Student: The target is glutamyl-tRNA amidotransferase from Candidatus Falkowbacteria.

Target sequence: MTTKQQILDDFIKAYKEKNEIKKRTLESIKSEILVFEKQKEGNEACPEKLAEILKSMAKKRREAIEAFEAAGRTELAQREKEELAIIKSYLPEQLSAAQVREAVERIVSENGFGKADFGKAMGAVMAELNGQAEGTLVAGVLKELLAA

Starting minibinder: SGEYESPDEYLRDLRRREREFERRLRDLKRRLRRGEDPERLIDEAIEAFVQFGTQATRSLIAKLLYAIAAQ

Here is the predicted structure of the unmutated complex.
């Protein structure tokens, strides 16, 4: 899991490498850590809490991307996408929709699941993904795949 | 020189920026309801976010821009 010290070390590295996007993104992460730690005496951005901070940052960037694209501001959306990618690189692996689809397809194929096996397939996928994907996302992908 | 003397000064500045953005947001929403030009409202919303936006206000700018675009 990512630590506060890793964030600080990577900021220095990005600064030295003149990687402006990564530097700016890590600066934002440092800022959110400060906000959290100053809200209440005794707050500390331990790895679990830092992951929560990063997830919130990622969610808001996804929201901004959608809004900027809907408003025709693709340059702003692209900036948000670049920052989002860096934020996600510090999160514990969460599977994207594409990764969930790939895993569901593989598990269904390997086990020979058919339309009558929805419950078995659902159980097998959720067990293998170990909570790295939302059940509604998996169910939707599985319904689509088994209905073919 | 330093931009902030303390964490408390930083946090006060953050809240000030958030209040300014929220004030601009309320004005923009009122003008949207009155039928002002959506392209102008989008431009002003973006400018306000560039000037005063924070991580906390990203969801607010997103909701506003989506509402204008869906008009």
């Amino acid at each position: 899991m990512t630590t506060k010290q890793q964030i600080l070390d990577d900021f220095i590295k990005a600064y030295k490498e003149k990687n402006e996007i990564k530097k700016r993104t890590l600066e934002s992460i440092k800022s959110e850590i400060l906000v959290f730690e100053k809200q209440k005496e005794g707050n500390e951005a331990c790895p679990e809490k830092l992951a929560e901070i990063l997830k919130s940052m990622a969610k808001k960037r996804r929201e901004a991307i959608e809004a900027f694209e809907a408003a025709g501001r693709t340059e702003l959306a692209q900036r948000e996408k670049e920052e989002l990618a860096i934020i996600k690189s510090y999160l514990p692996e969460q599977l994207s929709a594409a990764q969930v689809r790939e895993a569901v397809e593989r598990i269904v194929s390997e086990n020979g699941f058919g339309k009558a096996d929805f419950g078995k397939a659902m159980g097998a996928v959720m067990a293998e993904l170990n909570g790295q994907a939302e059940g509604t996302l998996v169910a939707g992908v599985l319904k689509e795949l088994l209905a073919a | 020189s330093g931009e902030y003397e303390s964490p408390d000064e930083y946090l006060r500045d953050l809240r000030r920026r958030e209040r300014e953005f929220e004030r601009r947001l309320r004005d923009l929403k009122r003008r949207l309801r009155r039928g002002e030009d959506p392209e102008r409202l989008i431009d002003e919303a973006i400018e306000a976010f560039v000037q005063f936006g924070t991580q906390a206000t990203r969801s607010l700018i997103a909701k506003l821009l989506y509402a204008i675009a869906a008009q």

Tutor: All structures and binding effects here are computed, and none has been measured.

Student: What does Q55→E do in the binder's third helix?

Tutor: It is predicted to boost binding greatly, and this variant becomes the working design. Glutamine hydrogen-bonds to target R61. Glutamate makes that a salt bridge, stays against target E32 and M57, and forms a backbone hydrogen bond with K60. A negative charge probably suits the two basic neighbors.

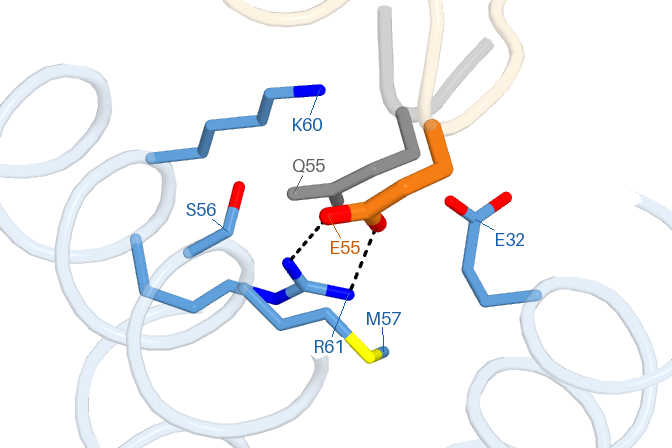
Q55→E beside target E32, S56, M57, K60 and R61, with the old side chain gray, the new one orange and target residues blue. Dashes in these pictures mark polar contacts in a single prediction; only those that persist from model to model count as bonds in the text.

Student: And Y66→L, farther along that helix?

Tutor: The calculation favors it, so it stays. Leucine gives up tyrosine's hydrogen bond to target E66 but still rests against E66 and A67. That bond seems dispensable, though the contacts don't explain the gain.

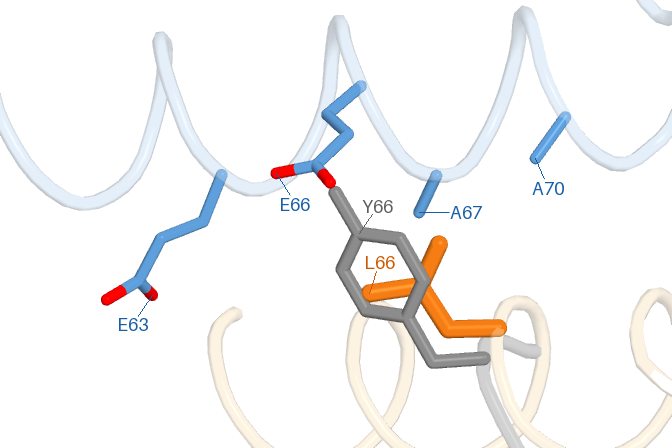
Y66→L with target E63, E66, A67 and A70.

Student: What about P7→S/I61→F?

Tutor: The pair is predicted to be beneficial and is carried forward. In helix 1, serine touches target L34 as proline does. In helix 3, phenylalanine reaches target F68, where isoleucine has no stable contact. Binder E55 and A69 also gain contacts with target K60 and A71, respectively. Aromatic packing is a plausible cause, but neither mutation is tested alone.

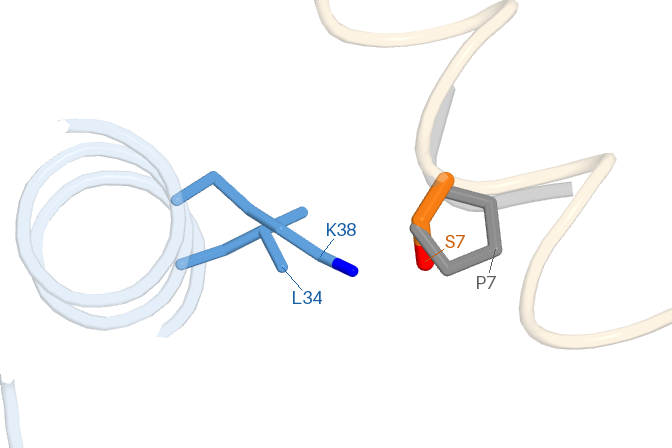
P7→S with target L34 and K38.

Student: How does L11→I/L66→P fare?

Tutor: It scores below the working design. Isoleucine keeps helix 1 against target V35 and K38, while proline trades target E66 for A70. Binder A69 loses target A70, although binder S7 and D8 pick up K38. Proline may distort helix 3, but this round can't separate the two mutations.

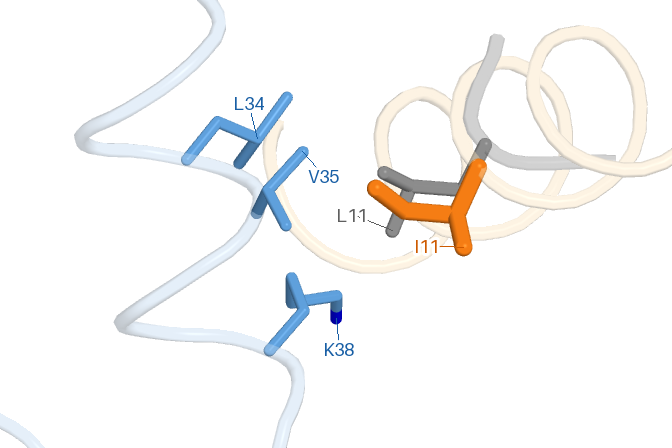
L11→I with target L34, V35 and K38.

Student: What happens with L14→F/I46→R?

Tutor: It is predicted to diminish binding sharply. In helix 2, I46 nestles against target F68, R73 and L76; arginine loses these and sits near the like charge of target R79. Phenylalanine meets target V35, which binder L14 only grazes, but binder S7, Y10 and L11 each lose packing. I suspect the charge at a hydrophobic position, though the bulkier F14 could contribute.

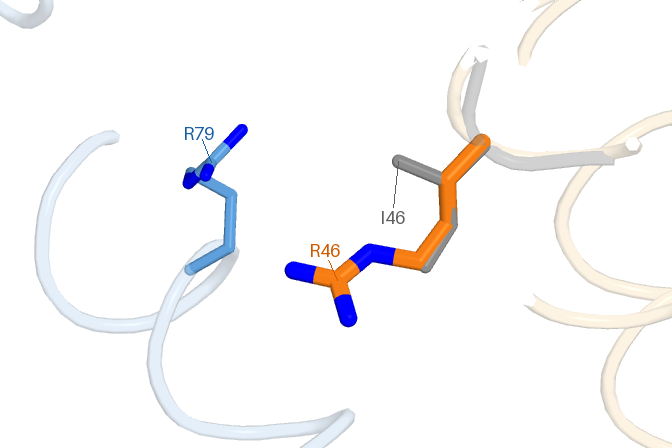
I46→R with target R79, the old binder overlaid on the new pose.

Student: And L11→K/E55→N?

Tutor: The calculation disfavors it. Lysine hydrogen-bonds to the backbone of target K38 but loses leucine's contact with V35. Asparagine hydrogen-bonds to target E32, yet gives up M57 and the R61 salt bridge. That fits the first round's preference for a charge at 55, though either mutation could be costly.

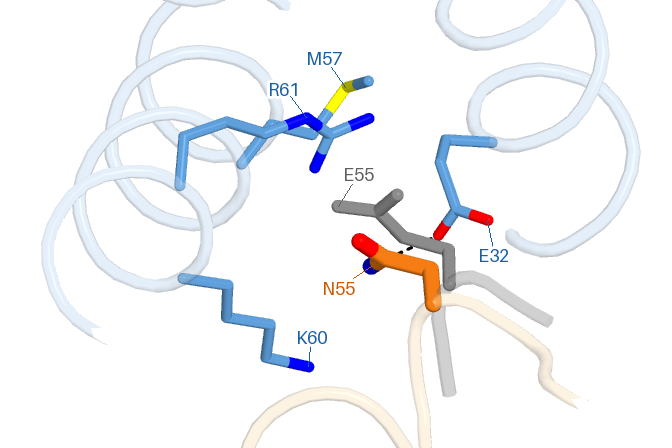
E55→N with target E32, M57, K60 and R61.

Student: What does L66→D do alone?

Tutor: It is predicted to be deleterious. Aspartate keeps target A67 but loses leucine's contact with target E66. A short acidic side chain probably offers little packing surface and is repelled by that glutamate.

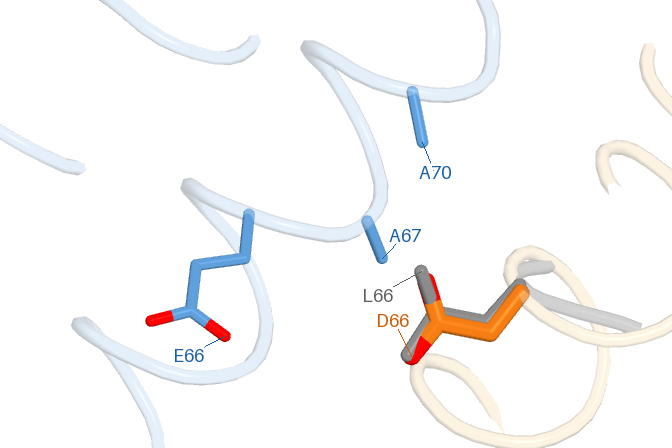
L66→D with target E66, A67 and A70.

Student: And L66→K?

Tutor: That is predicted to be neutral, so leucine stays. Lysine preserves the contacts with target E66 and A67 and adds a salt bridge to E66. Its long hydrocarbon stem may stand in for leucine, while the cost of shedding water may offset the charge pairing.

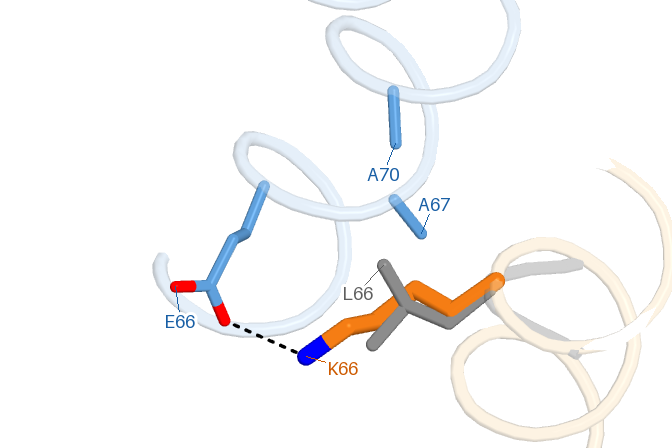
L66→K with target E66, A67 and A70.

Student: What about E39→P/L66→Y?

Tutor: It scores level with the working design and isn't kept. Proline in helix 2 removes a salt bridge to target R73, and tyrosine lies against target A67 and A70 instead of E66 and A67. Since tyrosine scores below leucine in the second round, leucine's advantage may depend on the surrounding sequence, or proline may compensate here.

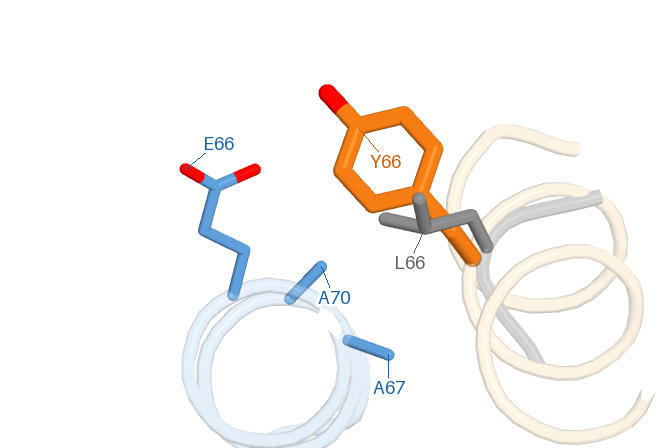
L66→Y with target E66, A67 and A70.

Student: How does D43→K/R58→W come out?

Tutor: It is strongly disfavored by the calculation. In helix 2, D43 forms a salt bridge with target R73, which lysine hardly reaches. In helix 3, tryptophan spreads over target K60, R61, A64 and E80 but loses arginine's salt bridge to E80. Two charge pairs vanish together, so the blame can't be assigned to either mutation.

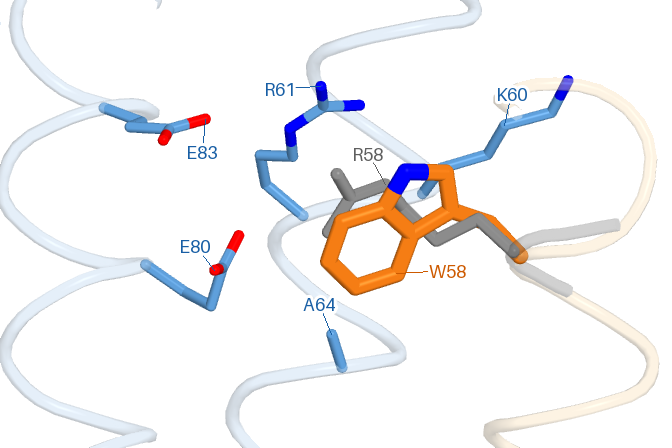
R58→W with target K60, R61, A64, E80 and E83.

Student: And S7→E/R58→Y?

Tutor: Predicted binding is essentially unchanged, and the working design stands. Glutamate keeps target L34 and adds a salt bridge to K38. Tyrosine covers the same target residues as tryptophan and replaces arginine's E80 salt bridge with a hydrogen bond. Arginine therefore looks replaceable, unless the new glutamate masks a loss.

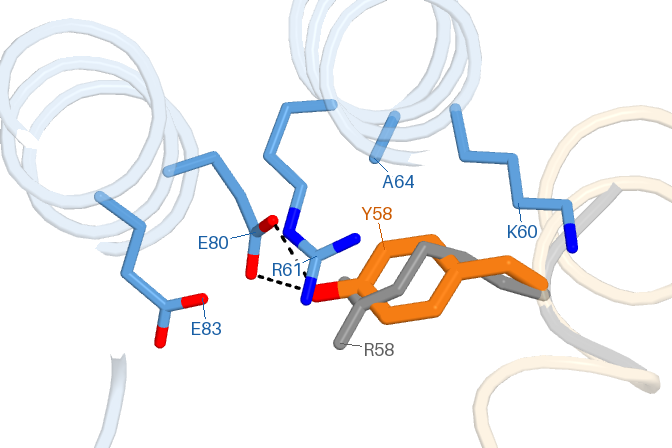
R58→Y with target K60, R61, A64, E80 and E83.

Student: What does A69→S do, near the end of helix 3?

Tutor: The calculation is indifferent, and alanine remains. Alanine touches target A70 and A71, whereas serine touches only A70. The contact with A71 seems to matter little.

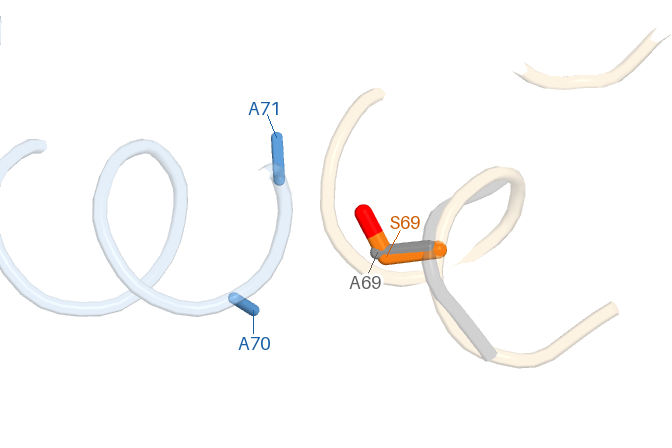
A69→S with target A70 and A71.

Student: What about Y10→E/L11→M?

Tutor: The pair is predicted to be neutral and is left behind. Glutamate keeps target L34 but loses tyrosine's packing and hydrogen bond with S31. Methionine retains target V35 and K38 and also reaches L34, while binder D8 gains a salt bridge to K38. The gains and losses may cancel, or all may be small.

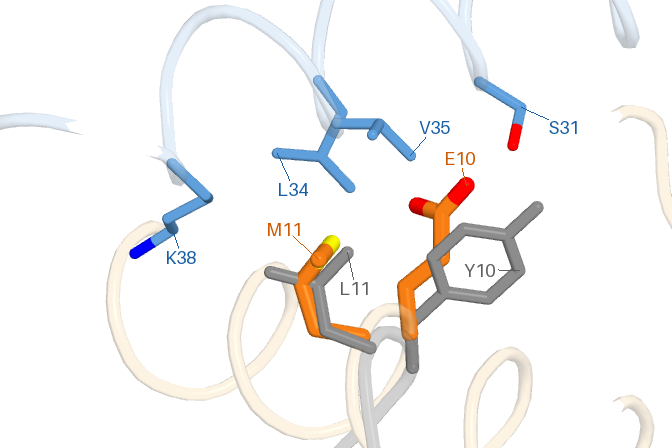
Y10→E/L11→M with target S31, L34, V35 and K38.

Student: How does E39→V/R58→Q fare?

Tutor: It makes no clear difference to predicted binding and isn't adopted. Valine drops the salt bridge to target R73, and binder A69 loses target A71. Glutamine hydrogen-bonds to target R61 and E80. Relief of arginine's repulsion with R61 may balance the lost E80 salt bridge.

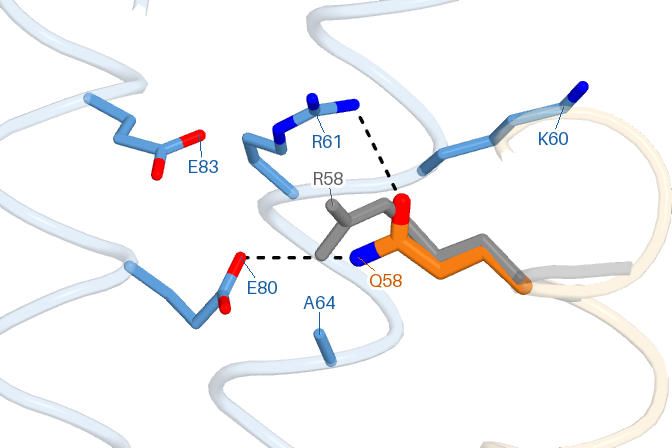
R58→Q with target K60, R61, A64, E80 and E83.

Student: And Y10→N by itself?

Tutor: It scores about the same as the working design, which keeps tyrosine. Asparagine loses target S31 and only brushes L34, suggesting that tyrosine's contacts contribute little.

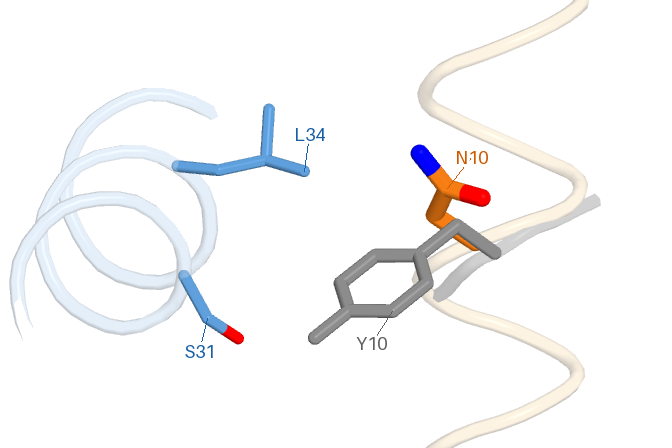
Y10→N with target S31 and L34.

Student: What about R58→Y/L66→K?

Tutor: It is predicted to be neutral and isn't kept. Tyrosine trades the salt bridge with target E80 for hydrogen bonds to R61 and E80, and lysine pairs with target E66. Since L66→K alone also scores as neutral, tyrosine seems an even exchange at 58.

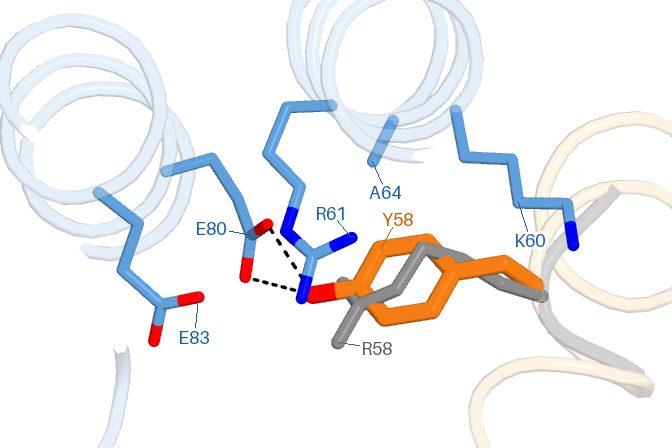
R58→Y with target K60, R61, A64, E80 and E83.

Student: Which design is best overall?

Tutor: The one carrying P7→S/Q55→E/I61→F/Y66→L, which scores far above the start and has a confidently predicted interface: SGEYESSDEYLRDLRRREREFERRLRDLKRRLRRGEDPERLIDEAIEAFVQFGTEATRSLFAKLLLAIAAQ

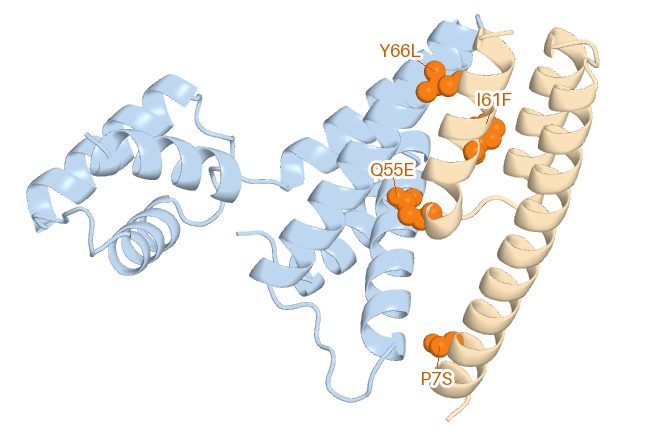
The final complex, with the target pale blue, the binder pale orange and side chains that differ from the start as orange spheres.

Student: What does this target want from a binder?

Tutor: The predictions most clearly favor glutamate at binder position 55, facing target R61, and leucine or lysine at 66, against target E66 and A67. With less certainty, because the mutations come in pairs, they favor phenylalanine at 61 and a hydrophobic residue at 46 around target F68, an acid at 43 for target R73, and a nonpolar residue at 11 for target V35. Binder positions 7, 10, 39, 58 and 69 appear to tolerate some variety. The predictions argue against aspartate at 66, and for caution with proline there, asparagine at 55, tryptophan at 58 and positive charges at 43 or 46.